# Designing a nanobody against TusB

The target was protein TusB from Endozoicomonadaceae bacterium Pac_P3-11-1.

Target sequence: MNTLHIVNKPGSPLALCQRAILPDDGILFIEDGVYCIKENLDDMKNLTQEQSIYCLKTDCQARGIVTIHPHISVIDYDIFVTLSCQYDQVISWF

Starting nanobody, numbered sequentially: DVQLQESGGGLVQAGGSLRLSCAASGSLLGFIDVGWWRQAPGKEREFVARISYDGDTTLADSVKGRFTISIDSAENTLALQMNRLKPEDTAVYYCFALRARVYWGQGTQVTVSS

Every structure and binding effect described here was computed, and none was measured in a laboratory.

## Leu98 to Ile, Arg99 to Asn

We began in the nanobody's CDR3 loop, where Leu98 rested against target Ser52 and Arg99 grazed target Gln86. The candidate ranked far worse than its parent, the starting design, and was dropped. It had no reliable pose, so contacts could not explain why.

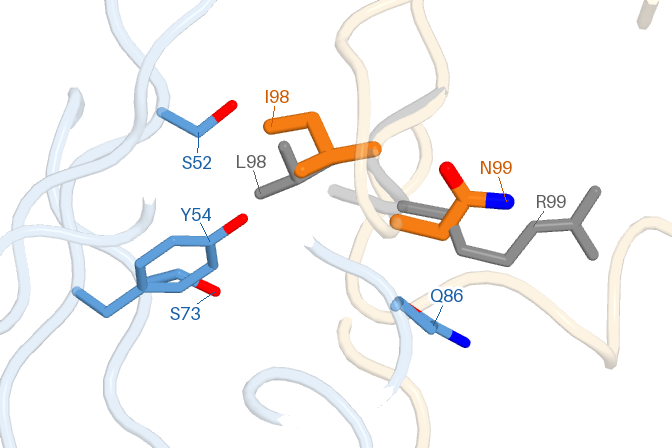
Leu98 to Ile and Arg99 to Asn, overlaid on the parent's pose near target Ser52 and Gln86, with old side chains gray, new ones orange and target residues blue. Throughout, dashed lines are the polar contacts of just the one model drawn; the text follows the consensus of the predictions, so the two can differ.

## Leu98 to Ile, Val102 to Lys

Next, Ile again replaced Leu98, while Lys replaced Val102, which skimmed target Ser52. A predicted gain made this the parent. Ile98 met target Tyr54, and Lys102 lay along target Gln51, hydrogen-bonding to its backbone. Lysine's reach may have helped, and Asn99 now looked the likelier cause of the earlier loss.

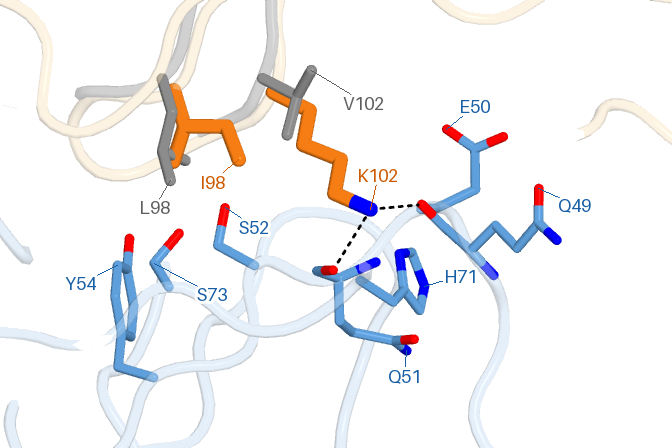
Val102 to Lys and Leu98 to Ile near target Gln51, Ser52 and Tyr54.

## Ala100 to Phe

Ala100, in CDR3, touched target Gln86 and Tyr87, and its backbone hydrogen-bonded to target Asn2 and Tyr87. With Phe, the ranking hardly moved and the parent stayed. The ring kept the packing but those bonds went, perhaps offset by a new one from Arg99's backbone to target Tyr54.

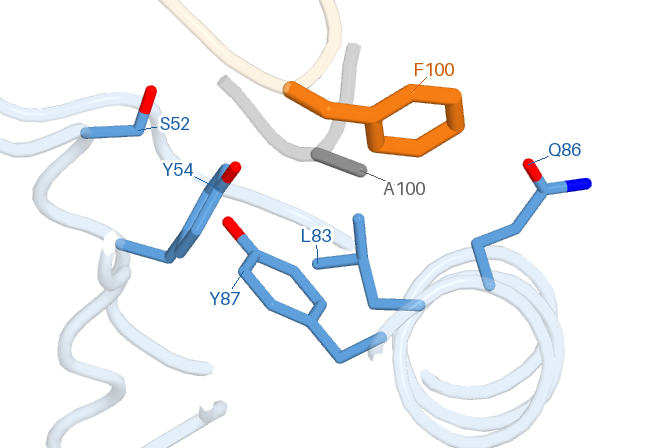
Ala100 to Phe beside target Gln86 and Tyr87.

## Asp54 to Tyr, Arg101 to Ser

Asp54, in CDR2, formed a salt bridge with target Lys57, while Arg101 in CDR3 made only glancing contacts. This candidate was predicted to bind far more weakly and was discarded. The new tyrosine hydrogen-bonded to target Asp76, but the bridge vanished, and the nanobody's Tyr53 lost its hold on target Ile75 and Asp76. That disruption probably hurt, though Ser101 may have contributed.

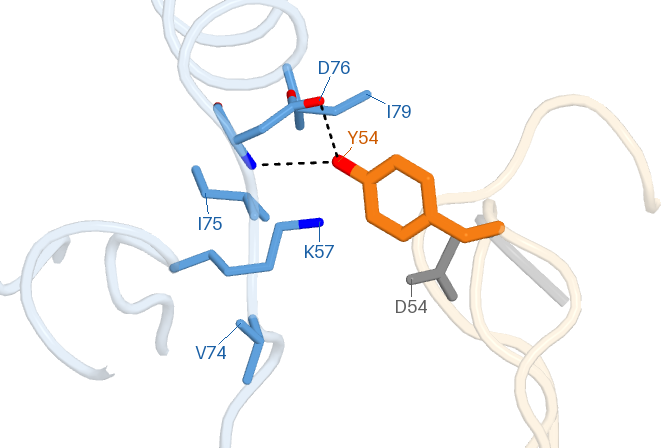
Asp54 to Tyr near target Lys57 and Asp76.

## Asp54 to Lys

Here the same bridging aspartate had its charge reversed. The result was a predicted loss, so Asp54 remained. Lys54 paired with target Asp76 but sat close to target Lys57, where repulsion between like charges likely outweighed the new bridge.

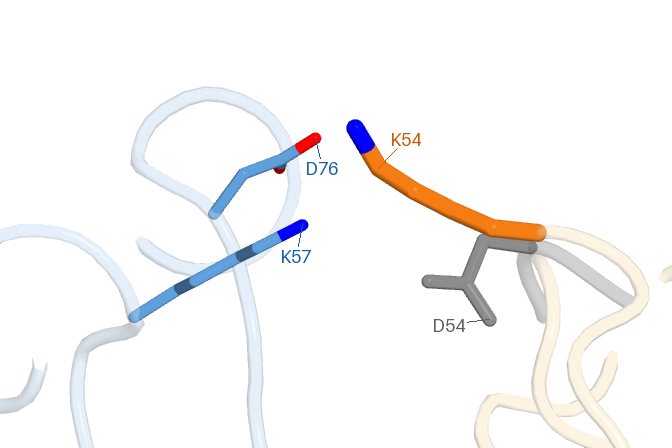
Asp54 to Lys with target Lys57 and Asp76.

## Ala100 to Ser

Back at Ala100, beside target Gln86 and Tyr87, a small polar side chain went in. Predicted binding was essentially unchanged, and the parent stood. Ser100 kept both backbone hydrogen bonds and still touched Tyr87, suggesting that its hydroxyl added little.

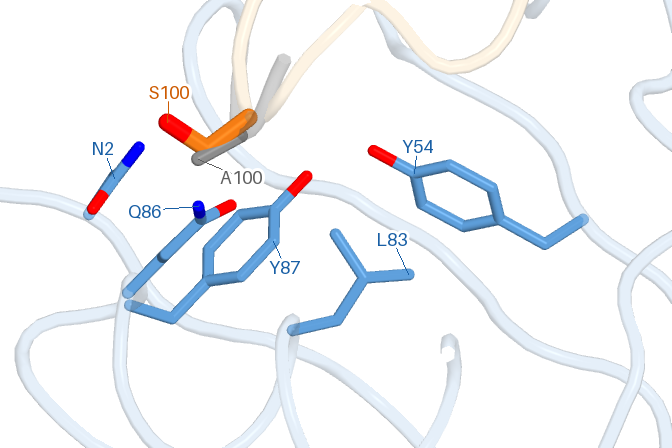
Ala100 to Ser near target Asn2, Gln86 and Tyr87.

## Asp33 to His, Ala100 to Phe

Asp33, in CDR1, hydrogen-bonded to target Ser73, and its substitution came together with Phe100 beside target Tyr87. The pair ranked worse and was set aside. His33 touched Ser73 without bonding, and the nanobody's Ile32 lost contact with target Leu83. Since Phe100 alone had been neutral, histidine was the likely cause.

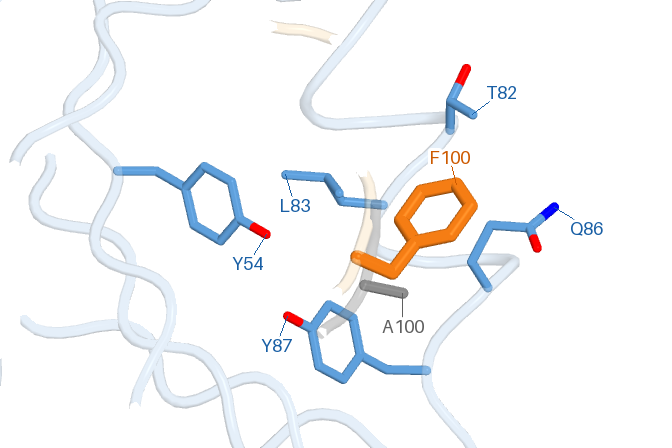
Ala100 to Phe near target Leu83, Gln86 and Tyr87.

## Tyr53 to Phe, Lys102 to Arg

Tyr53, in CDR2, lay across target Ile75, Asp76 and Ile79, hydrogen-bonding to Asp76's side chain and backbone. Lys102 held target Gln51. The candidate was predicted to bind more weakly, leaving the parent in place. Phe53 preserved the packing but, lacking a hydroxyl, lost the bonds. Arg102 traded Gln51 for target Ser52 and His71. Either change could have been responsible.

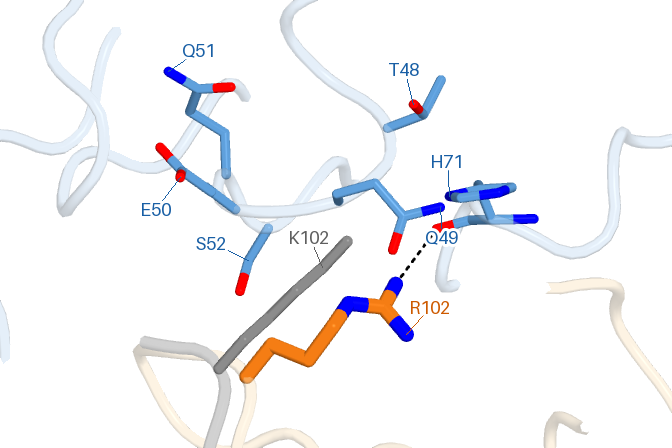
Lys102 to Arg near target Gln51, Ser52 and His71.

## Asp33 to Asn, Thr58 to Val

These substitutions removed the charge from Asp33, the partner of target Ser73, and the hydroxyl from CDR2's Thr58, which had no lasting target contact. A predicted loss ruled the pair out. Asn33 still bonded to Ser73, but hydrogen bonds from Arg50 to target Pro70 and from Ala100 to target Asn2 disappeared, so the cost may have been indirect.

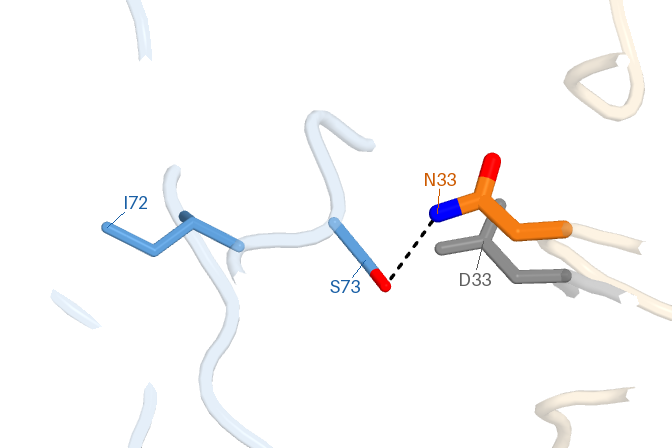
Asp33 to Asn beside target Ile72 and Ser73.

## Arg99 to Gly

Arg99 only brushed target Gln86. Removing its side chain gave a candidate predicted to bind more tightly, and it became the parent. Gly99's backbone hydrogen-bonded to target Tyr54, and Ile32 reached target Ile75. Both contacts had appeared before without a gain, so glycine's small size and backbone freedom may have mattered more.

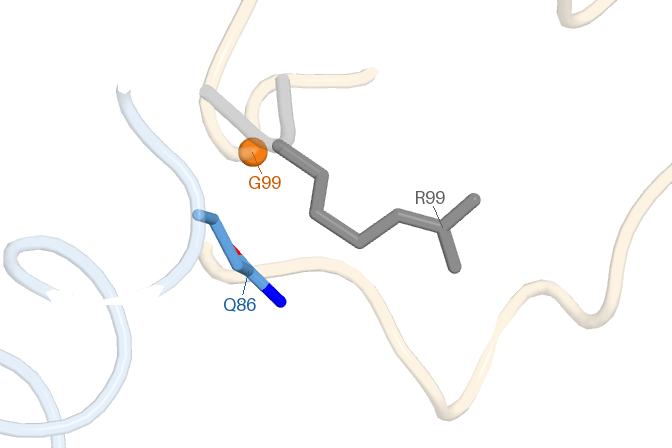
Arg99 to Gly near target Gln86.

## Ser52 to Asp, Asp54 to Arg

In CDR2, the nanobody's Ser52 had no persistent target contact, while Asp54 bridged to target Lys57. The candidate ranked about level with the parent and was not adopted. Arg54 put a positive charge near Lys57, and Asp52 found no steady partner. The added acid may have offset the repulsion, but the contacts did not show this.

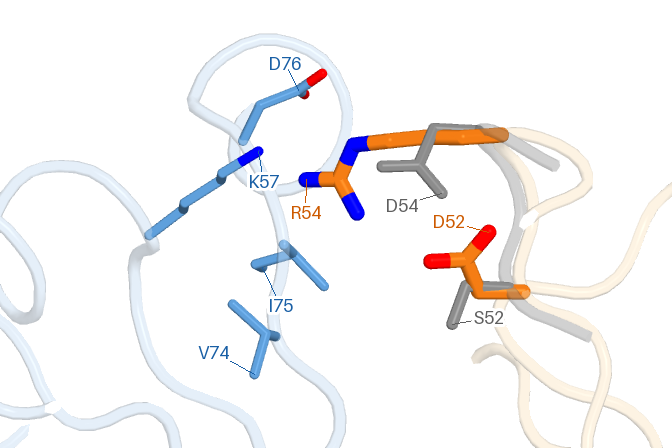
Asp54 to Arg and Ser52 to Asp near target Lys57 and Asp76.

## Ile98 to Arg, Lys102 to Ile

In this parent, Ile98 lightly touched target Ser52, Tyr54 and Ser73, and Lys102 hydrogen-bonded to target Gln51 and Ser52. Replacing both brought a large predicted loss, and neither substitution was kept. Arg98 bonded to target His71 and Ser73, but Ile102 lost lysine's bonds, and framework Trp37 left target Pro70. Crowding at 98 or lost polarity at 102 could explain the result.

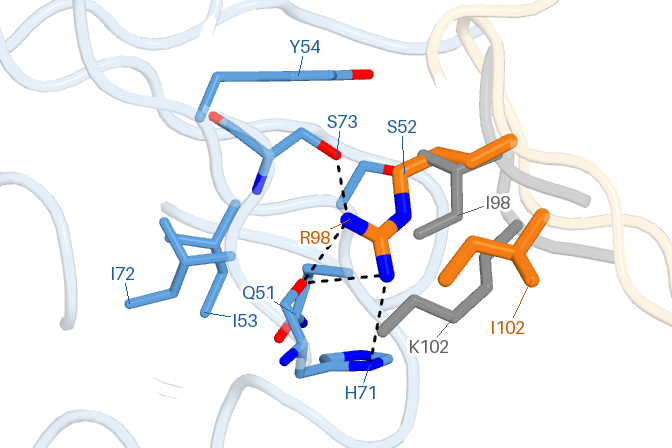
Ile98 to Arg and Lys102 to Ile near target Gln51, Ser52, His71 and Ser73.

## Arg50 to Lys, Ile98 to Ala

Arg50, in CDR2, hydrogen-bonded to the backbone of target Pro70, while Ile98 sat loosely against the target's strands. This candidate ranked better and took over as parent. Lys50 bonded to the backbones of both Pro70 and Ile72, and Ala98 just grazed target Ser73. New hydrogen bonds joined Tyr53 to target Lys57, Ala100 to target Ser52 and Lys102 to target His71, though Lys102 released Ser52. The smaller side chains may together have allowed a closer fit.

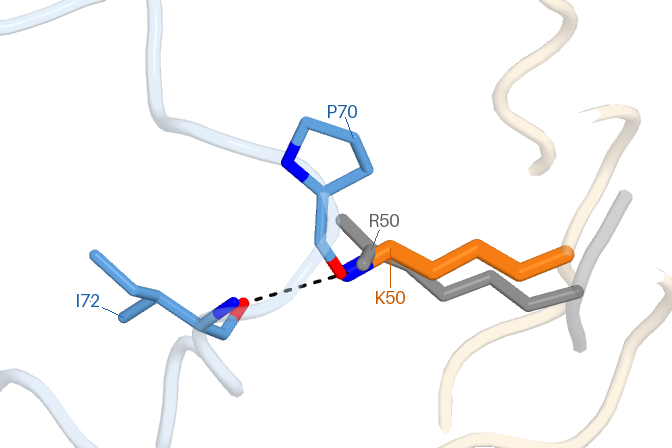
Arg50 to Lys beside target Pro70 and Ile72.

## Lys50 to Leu, Ala100 to Phe

Lys50 held those target backbones, and Ala100 nestled against target Gln86 and Tyr87. Predicted binding stayed about the same, as did the parent. Leu50 gave up the hydrogen bonds, while Phe100 added packing against target Asn2. Either the effects cancelled or lysine's bonds mattered little.

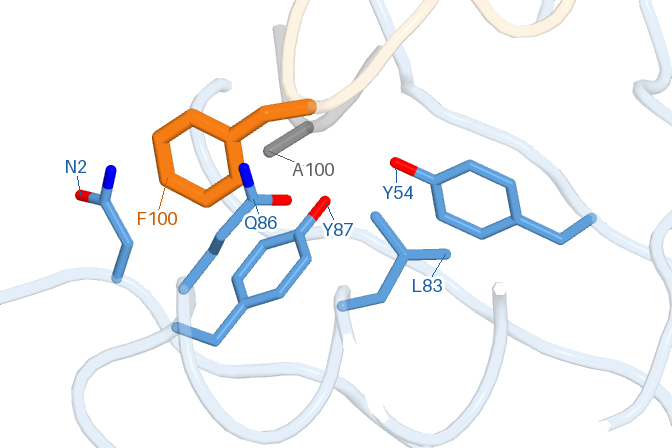
Ala100 to Phe near target Asn2, Gln86 and Tyr87.

## Ile32 to Leu, Asp33 to Asn

Ile32, in CDR1, filled a largely hydrophobic patch of target Tyr54, Ile75, Ile79 and Leu83, while Asp33 bonded to target Ser73. The candidate ranked far worse and was rejected. Leu32 missed Ile75, and although Asn33 kept its bond, those from Tyr53 to target Lys57 and Ala100 to target Ser52 were lost. Both shape and charge may have mattered.

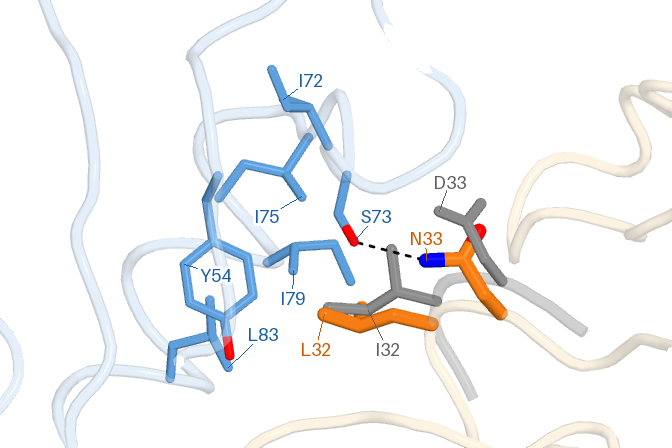
Ile32 to Leu and Asp33 to Asn near target Ser73, Ile75, Ile79 and Leu83.

## Asp33 to Trp, Tyr53 to Phe

Asp33 engaged target Ser73, and Tyr53 hydrogen-bonded to target Lys57 and Asp76. The predicted loss was large, and the parent was retained. The pose shifted, with Trp33 covering target Tyr54, Ser73 and Ile75, while Ile32 lost Tyr54 and Ile75. Phe53 touched only target Ile79. The bulky tryptophan probably displaced Ile32, with the missing hydroxyl perhaps adding to the cost.

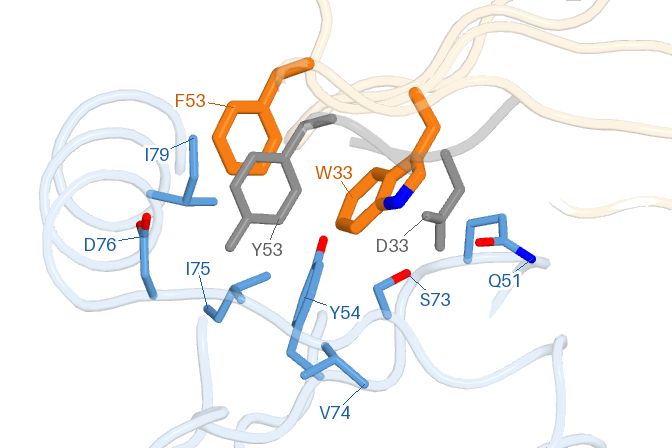
Asp33 to Trp and Tyr53 to Phe near target Tyr54, Ser73, Ile75 and Ile79.

## What the predictions favor against TusB

The best design carried Arg50 to Lys, Leu98 to Ala, Arg99 to Gly and Val102 to Lys. It ranked far better than the start, with a confidently predicted interface.

Final sequence: DVQLQESGGGLVQAGGSLRLSCAASGSLLGFIDVGWWRQAPGKEREFVAKISYDGDTTLADSVKGRFTISIDSAENTLALQMNRLKPEDTAVYYCFAAGARKYWGQGTQVTVSS

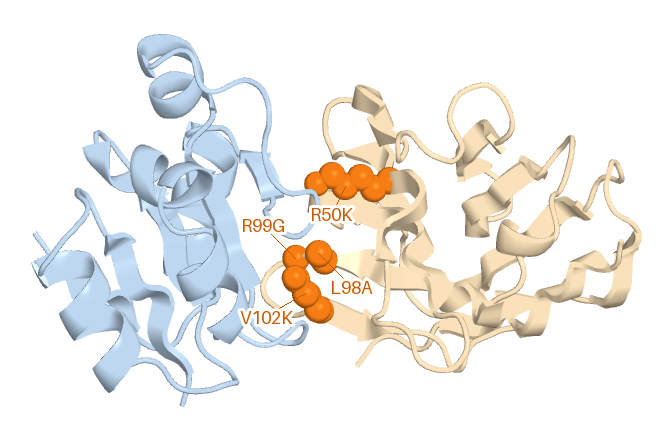
The final complex, with the target pale blue, the nanobody pale orange and side chains that differ from the start as orange spheres.

The predictions favored keeping Ile32 on the target's hydrophobic patch, Asp33 at target Ser73, Tyr53 with its hydroxyl near target Lys57 and Asp76, and an acidic residue at 54 opposite Lys57. Framework Trp37 and Phe47, never substituted, packed around target Pro70.

In CDR3, they favored small residues at 98 and 99, and a long, hydrogen-bonding lysine at 102 for target Gln51 and His71. Position 100 tolerated Ala, Ser or Phe. Lys50 suited the target backbone at Pro70 and Ile72 but did not appear essential.

The substitutions to avoid were a lone charge reversal at 54 and, less certainly because they came in pairs, replacing Asp33, removing Tyr53's hydroxyl, or combining a bulky residue at 98 with a hydrophobic one at 102.